# Fitting a helical minibinder to a DNA repair methyltransferase

The starting design is a 73-residue minibinder with three helices. It lies against the methylated-DNA--[protein]-cysteine S-methyltransferase of Candidatus Paracaedibacteraceae, represented here by a sequence that may be just one domain.

Target sequence: MILNVIPKKKFDVTYAEQKKGLFSFGLYGVVEIHYTDDVLHRLAPAADQDCPPMPIFQKIVASGTDFQAEVWQYLLSVKQGETCSYSDVATAIGRPKAYRAVGQAVGANPVGILIPCHRILAKNQAIGGFAWGVDLKRKWLSIENI

Starting binder: GEEEIDRKVELMNKIAFIEDDEEYKRLLLKHAPFVIKKIEEYMKEIAKSNSSEHMYLFPILKYLKYVYKEYSQ

A model of the two together, with the target as the first chain:
């Protein structure tokens, strides 16, 4: 998965005409995506319904700050079956005192599942927060045998 | 509008960089309820337009509510 994070102004001009679609994403269920050709911009869970299987994307382009880019890029290295803490992410990106800012960047993730914000846990492996609710976070981790 | 919401989100991002625990808690509790309210109002405003903007705000809103709840107790 290739991730490119660009400033909002450039993003809005370059990707002004995005397609939207509902797709089945295996055991994660139905998702709503925003995309341009073969470039993915957003992914969020959606209500269960009949829909085609999700296309394969190899590239994500999203808008964000440089700090968000560093966080989201690091999240791509957290493999299925692994977890780490917000503090671990902060340390790994060279900002060990910025764990709260990491938490907000993780929460602002535009592309759920593929940028695995659900694999980031609070202290002592506590579930922490999640953009789509902790019940879904637990479900996604369970799918991944955690 | 969108610019106002972006400034509110930027404010919460700046607060998140505060290292002092008591200063962070004070500013979070001071500002988060108003920012949450403004985001919710804006999301209602754009909901009838089928705007994709609500999708990027929803994760931000849910995380802000989570953090506010953790520190408001």
């Amino acid at each position: 998965m290739i991730l490119n994070v660009i400033p909002k102004k450039k993003f809005d001009v370059t990707y002004a005409e995005q397609k939207k679609g509902l797709f089945s994403f295996g055991l994660y269920g139905v998702v709503e995506i925003h995309y341009t050709d073969d470039v993915l911009h957003r992914l969020a869970p959606a209500a269960d319904q009949d829909c085609p299987p999700m296309p394969i994307f190899q590239k994500i382009v999203a808008s964000g700050t440089d700090f968000q880019a560093e966080v989201w890029q690091y999240l791509l290295s957290v493999k299925q079956g692994e977890t780490c803490s917000y503090s671990d992410v902060a340390t790994a990106i060279g900002r060990p005192k910025a764990y709260r800012a990491v938490g907000q960047a993780v929460g602002a993730n535009p592309v759920g599942i593929l940028i695995p914000c659900h694999r980031i846990l609070a202290k002592n492996q506590a579930i922490g927060g999640f953009a789509w609710g902790v019940d879904l976070k637990r479900k996604w981790l369970s799918i991944e045998n955690i | 509008g969108e610019e106002e919401i972006d400034r509110k989100v930027e404010l919460m991002n700046k607060i998140a960089f505060i290292e002092d625990d008591e200063e962070y808690k004070r500013l979070l509790l001071k500002h988060a309820p108003f920012v949450i309210k403004k985001i919710e109002e804006y999301m209602k405003e754009i909901a009838k337009s089928n705007s994709s903007e609500h999708m990027y705000l929803f994760p931000i809103l849910k995380y802000l509510k989570y953090v506010y709840k953790e520190y408001s107790q």

The binder's first two helices gather around the target helix bearing Arg100, Ala101 and Gln104. Its third helix runs from the target's strands at Glu32, His34 and Arg42 across a loop spanning Gly128 to Trp132.

All structures and outcomes here are computed, with designs judged at the modelled interface, and none is measured. Each variant is compared with the reference, meaning the best design so far.

## The strands and the Arg100 helix

The first variant is p.Met55Phe. The binder's Met55 lies against the target's Glu32, His34 and Arg42, and hydrogen-bonds to Arg42 through the backbone. The mutation is predicted to be harmless, with no real gain, so the reference stays. Phenylalanine also reaches the target's Leu43 and Ala44 but loses the hydrogen bond, perhaps an even trade.

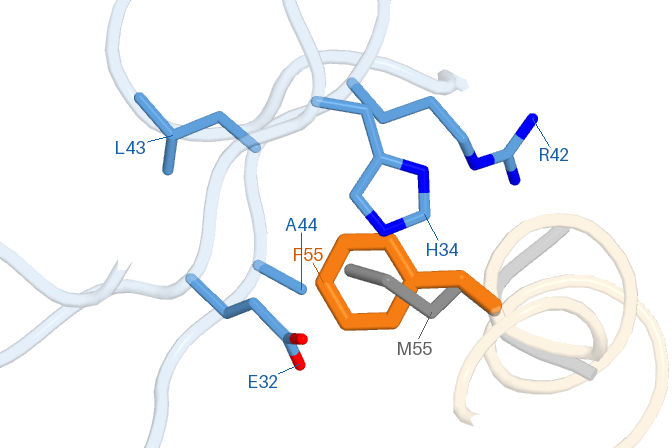
The p.Met55Phe site, with the old side chain in gray, the new one in orange, and target residues Glu32, His34, Arg42, Leu43 and Ala44 in blue. These views use one predicted model apiece and draw its polar contacts as dashes; only those that persist from model to model count as bonds in the text.

Next comes p.Phe17Tyr/p.Tyr66Ala. The binder's Phe17 nestles against the target's Phe67, Ala98 and Ala101, while its Tyr66 covers Gly128 and Gly129. This variant ranks far lower and cannot be placed reliably on the target. A hydroxyl may sit badly in the nonpolar patch, or alanine may leave the glycines uncovered, and either could be responsible.

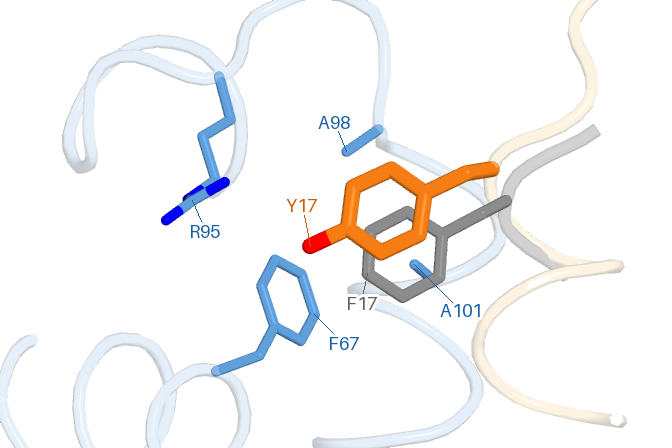
The p.Phe17Tyr site beside the target's Phe67, Arg95, Ala98 and Ala101.

In p.Ser52His/p.Tyr63His, the old serine only grazes the target's Lys20 and His34, and the old tyrosine rests on Gly103, Gln104 and Gly107. Predicted binding is stronger, and the pair becomes the reference. His63 keeps the same partners with a smaller ring, while His52 extends its light contact to the target's Gln18 and Arg42. Either might improve the fit.

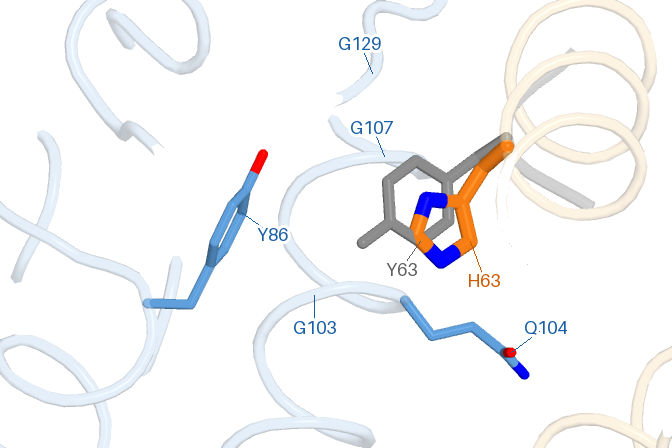
The p.Tyr63His site with the target's Tyr86, Gly103, Gln104, Gly107 and Gly129.

The variant p.Tyr24Phe/p.Tyr66Trp alters two binder tyrosines, the first lying against the target's Arg100 and the second over Gly128 and Gly129. It is predicted to be very harmful, and no dependable pose emerges. Both positions remain aromatic, so a ring alone seems insufficient at one of them at least. The lost hydroxyls or tryptophan's bulk could matter.

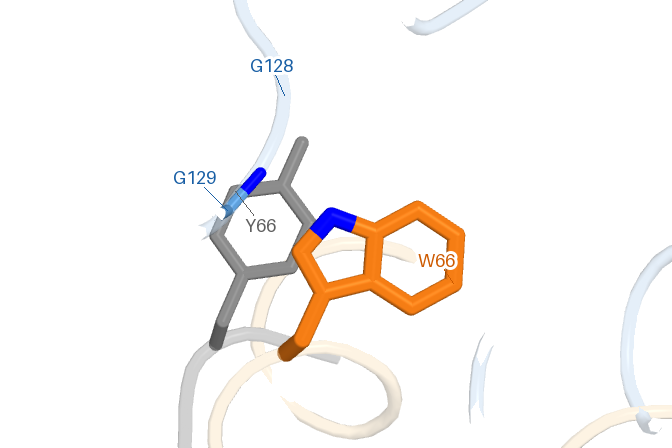
The p.Tyr66Trp mutation superposed on the reference pose, near the target's Gly128 and Gly129.

## Along the third helix and its charged neighbours

With p.His54Tyr, the mutation falls on a binder residue that has no consistent target contact. The variant ranks far higher and takes over as the reference. Tyr54 has no steady partner either, but elsewhere the binder's Asp6 gains a salt bridge to the target's Lys8, and its Tyr66 hydrogen-bonds to the Gly129 backbone. Less favorably, binder Glu53 now sits near the like-charged target Asp12. The benefit seems indirect, perhaps through how the third helix settles.

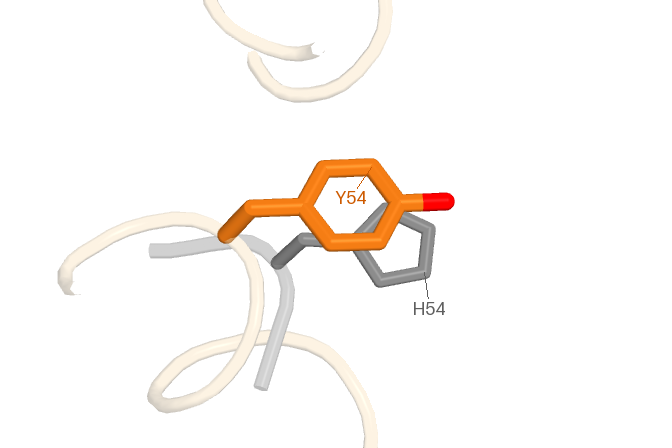
The p.His54Tyr site, with no target residue near enough to draw.

Two binder acids change in p.Asp21Tyr/p.Glu53Gln. Asp21 forms a salt bridge with the target's Arg100, and Glu53 forms one with Lys8 while lying near Asp12. Predicted binding is much weaker, with no trustworthy placement. Removing both charges may cost more than easing the repulsion returns, or the tyrosine may simply not fit.

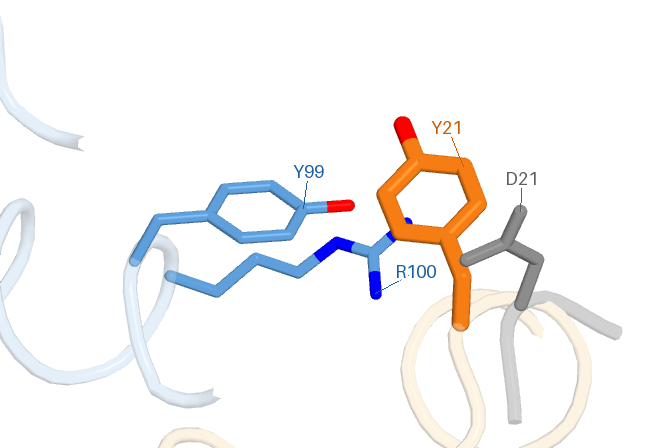
The p.Asp21Tyr mutation overlaid on the reference pose, beside the target's Tyr99 and Arg100.

## Around Gln104 and Arg100

The binder's Asn13 hydrogen-bonds to the target's Gln104, and p.Asn13Tyr replaces it with a ring. The variant ranks lower. Tyrosine leans on Gln104 without making that bond, which suggests that the glutamine's amide prefers a small polar partner to extra surface.

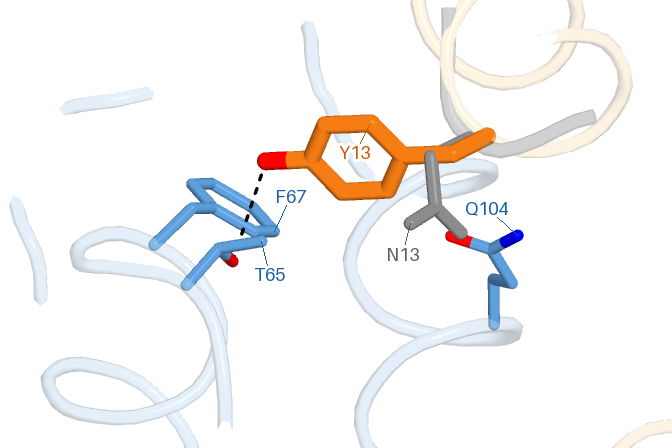
The p.Asn13Tyr site with the target's Thr65, Phe67 and Gln104.

Near the binder's C terminus, p.Tyr71Pro replaces a hydrogen-bond partner of the target's Arg100. The mutation is predicted to be strongly harmful, leaving the pose uncertain. Proline lacks the backbone NH that a helix relies on, so distortion of the third helix may matter more than the lost contact.

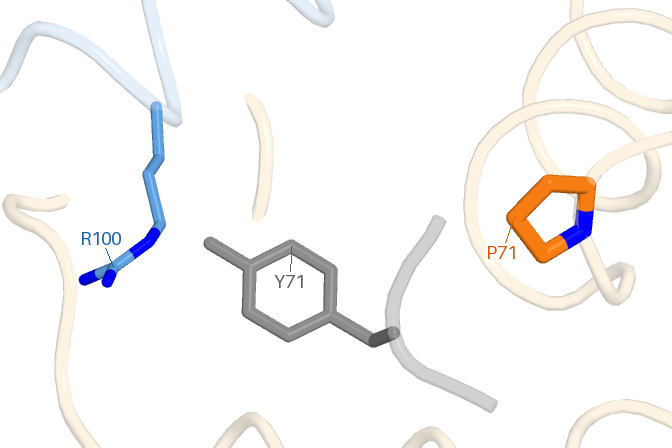
The p.Tyr71Pro mutation laid onto the reference pose, near the target's Arg100.

The pair p.Asn13Phe/p.Ala16Gly changes the binder's hydrogen-bond partner for Gln104, along with an alanine that fits against the target's Ala101 and Gln104 and bonds to Ala101 backbone to backbone. Predicted binding is far weaker. The binder shifts, and its Asp6 loses the salt bridge to Lys8. Phe13 touches Gln104 without a hydrogen bond, while Gly16 keeps the backbone bond but loses the packing. Both losses plausibly contribute, as may glycine's tendency to loosen a helix.

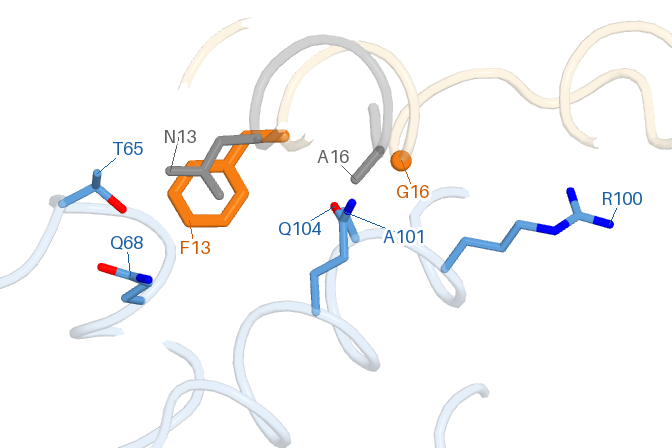
The p.Asn13Phe/p.Ala16Gly sites facing the target's Thr65, Gln68, Arg100, Ala101 and Gln104.

## The edge near Lys20 and Lys8

At the start of the binder's third helix, p.Ser51Pro replaces a serine that just brushes the target's Lys20 and His34. This is predicted to be helpful and is carried forward. The contacts remain equally faint and do not explain the gain. Proline often suits a helix's first turn, where it needs no backbone NH, and may stiffen this one.

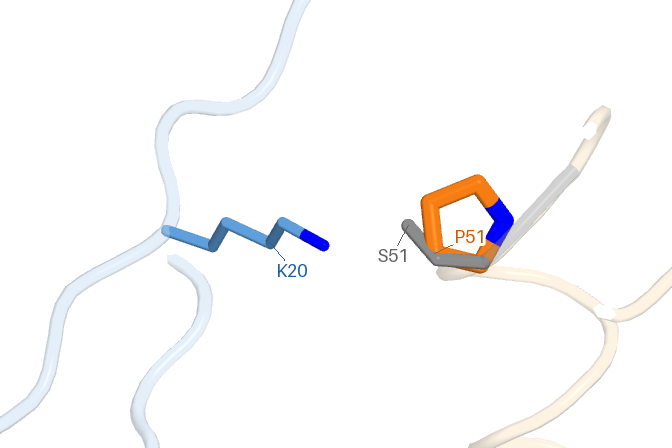
The p.Ser51Pro site near the target's Lys20.

In the reference, the binder's Glu2 forms a salt bridge with the target's Lys8 but also lies near Asp12, and its Tyr56 now rests against Lys8. The variant p.Glu2Gln/p.Tyr56Arg changes both. It ranks higher and becomes the new reference.

Gln2 hardly reaches Lys8, and Arg56 lies along Lys8 and Arg42 despite their shared positive charge. Binder Met55 gains contact with Leu43 but loses its backbone bond to Arg42, and binder Asp6 packs less against Lys8. Neither position 2 nor Glu53 now puts an acid beside the target's Asp12. That relief is a plausible reason, though neither mutation is tested alone.

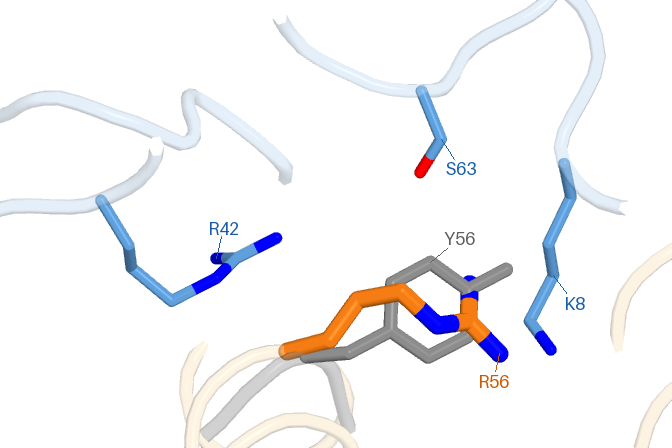
The p.Tyr56Arg site with the target's Lys8, Arg42 and Ser63.

## Aromatic contacts and the loop beside Arg100

The variant p.Phe17Ala/p.Tyr24Leu removes the binder's ring on the target's Phe67, Ala98 and Ala101, and also its ring on Arg100. Predicted binding is much weaker, and the model finds no convincing pose. Alanine probably leaves the nonpolar patch unfilled, while leucine offers no flat face to the arginine. Their shares cannot be separated.

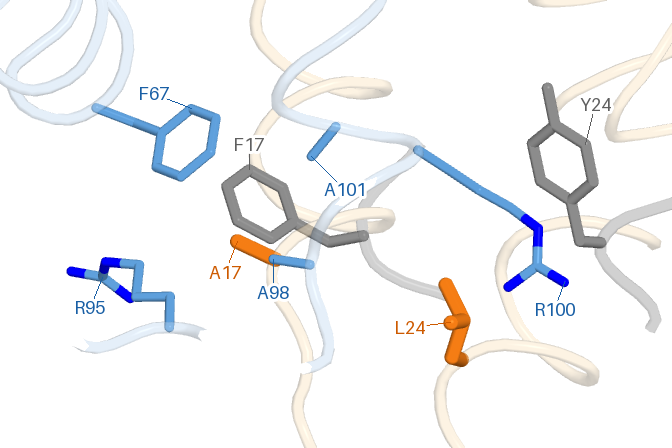
The p.Phe17Ala/p.Tyr24Leu sites with the target's Phe67, Arg95, Ala98, Arg100 and Ala101.

Next, p.Tyr24Lys/p.Phe58Asn changes the same neighbour of Arg100, together with the binder phenylalanine that meets the target's Trp132. The pair ranks far lower, with its placement unresolved. Lysine could repel Arg100, and asparagine would offer the tryptophan little hydrophobic surface.

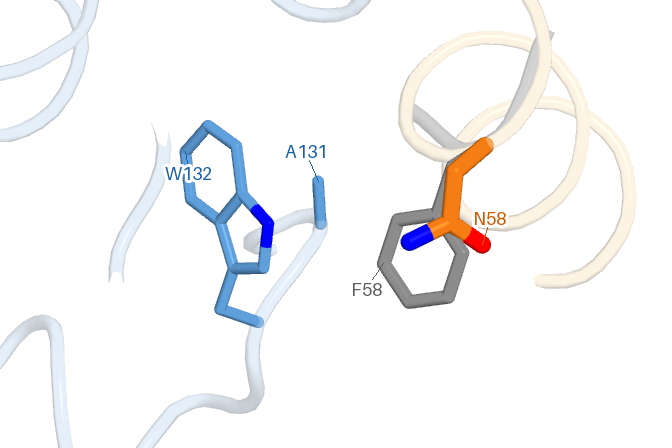
The p.Phe58Asn mutation superposed on the reference pose, by the target's Ala131 and Trp132.

The binder's Asp20, in the loop between its first two helices, makes no lasting target contact, and p.Asp20Glu lengthens it by one methylene. This is predicted to be very harmful, with no reliable pose. The contacts offer no explanation. Aspartate often caps the start of a helix, and glutamate may do that job less well.

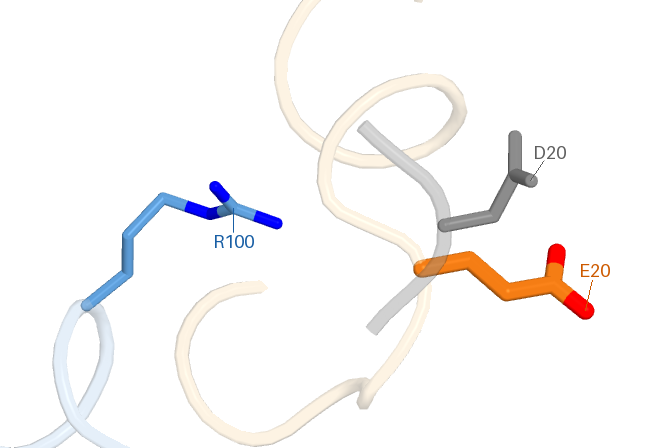
The p.Asp20Glu mutation overlaid on the reference pose, near the target's Arg100.

With p.Tyr24Gln, the binder's ring against Arg100 is changed on its own. The variant ranks far lower and has no settled position on the target. Here the loss belongs to position 24, probably because a flexible amide cannot replace tyrosine's broad face against the arginine. The earlier phenylalanine variant leaves open whether the hydroxyl matters too.

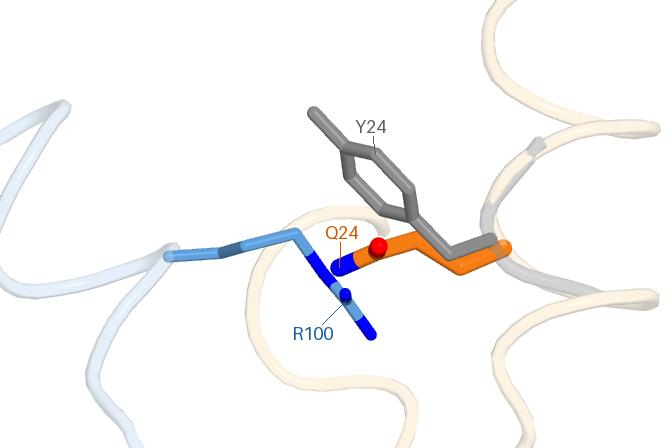
The p.Tyr24Gln mutation laid onto the reference pose, beside the target's Arg100.

In p.Asp21Glu/p.Tyr71Trp, the binder's Asp21 starts out salt-bridged to the target's Arg100, which its Tyr71 by now only skims. Predicted binding is about the same, and the reference is kept. Both new residues touch Arg100 lightly. The exact salt bridge thus seems dispensable in this pairing, which retains an acid at 21 and a ring at 71.

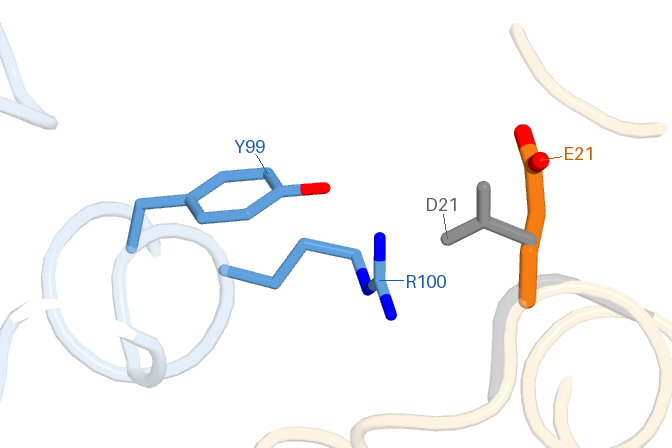
The p.Asp21Glu site beside the target's Tyr99 and Arg100.

## The strand surface and Lys97

The mutation p.Met55Leu revisits the binder methionine, now spread over the target's Glu32, His34, Arg42, Leu43 and Ala44. It is predicted to be harmless but no better, and methionine stays. Leucine keeps every partner except Leu43. As with phenylalanine, this surface seems to accept sizeable hydrophobic side chains of different shapes.

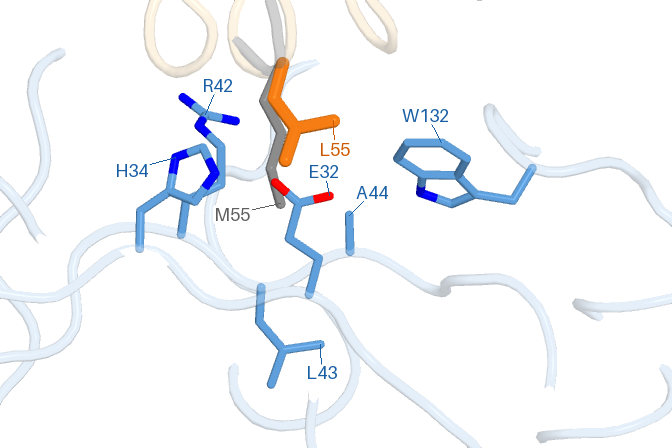
The p.Met55Leu site with the target's Glu32, His34, Arg42, Leu43, Ala44 and Trp132.

The binder's Glu19 lies against the target's Lys97, and p.Glu19Ala trims it to a methyl group. Predicted binding is far weaker, and the pose becomes doubtful. Although the reference shows no salt bridge here, glutamate may supply both packing and a favorable charge near the lysine, or help shape the binder's loop.

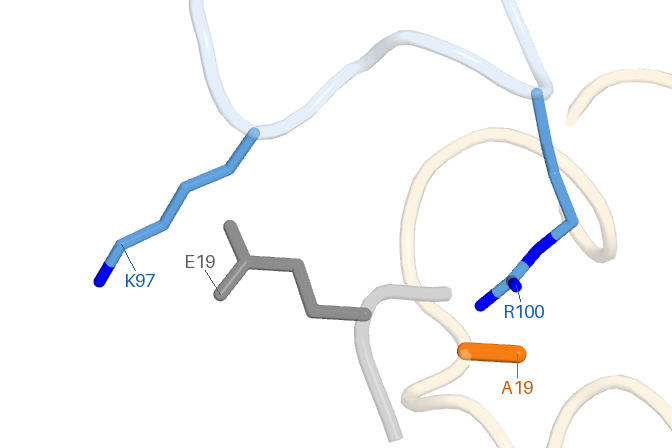
The p.Glu19Ala mutation superposed on the reference pose, near the target's Lys97 and Arg100.

## What this target asks of a binder

The best design carries p.Glu2Gln/p.Ser51Pro/p.Ser52His/p.His54Tyr/p.Tyr56Arg/p.Tyr63His. It ranks far higher than the start, and its interface is predicted with confidence.

Final binder: GQEEIDRKVELMNKIAFIEDDEEYKRLLLKHAPFVIKKIEEYMKEIAKSNPHEYMRLFPILKHLKYVYKEYSQ

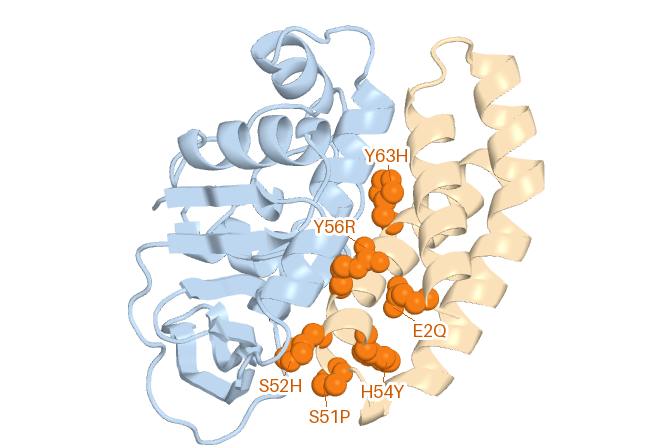
The whole final complex, with the target in pale blue, the binder in pale orange, and side chains that differ from the start as orange spheres.

The predictions favor keeping the binder's contacts around the target's Arg100 helix: tyrosine at 24 against Arg100, a small hydrogen-bonding asparagine at 13 for Gln104, and glutamate at 19 by Lys97, with aspartate next door at 20. They also support Phe17 in the nonpolar patch, Ala16 against Ala101, an acid at 21, Phe58 on Trp132 and Tyr66 over the glycine loop, although these are only changed in pairs.

Along the third helix, the favored design has proline at 51, histidines at 52 and 63 against the target's His34 and Gln104 respectively, and tyrosine at 54, whose large benefit comes without steady target contact. Position 55 accepts methionine, leucine or phenylalanine. Binder Asp6 and Glu53 pair with the target's Lys8, and the Gln2 and Arg56 combination keeps acids clear of Asp12.

The predictions argue against rings at 13, giving up the tyrosine at 24, proline at 71, and even modest changes to the loop at 19 and 20.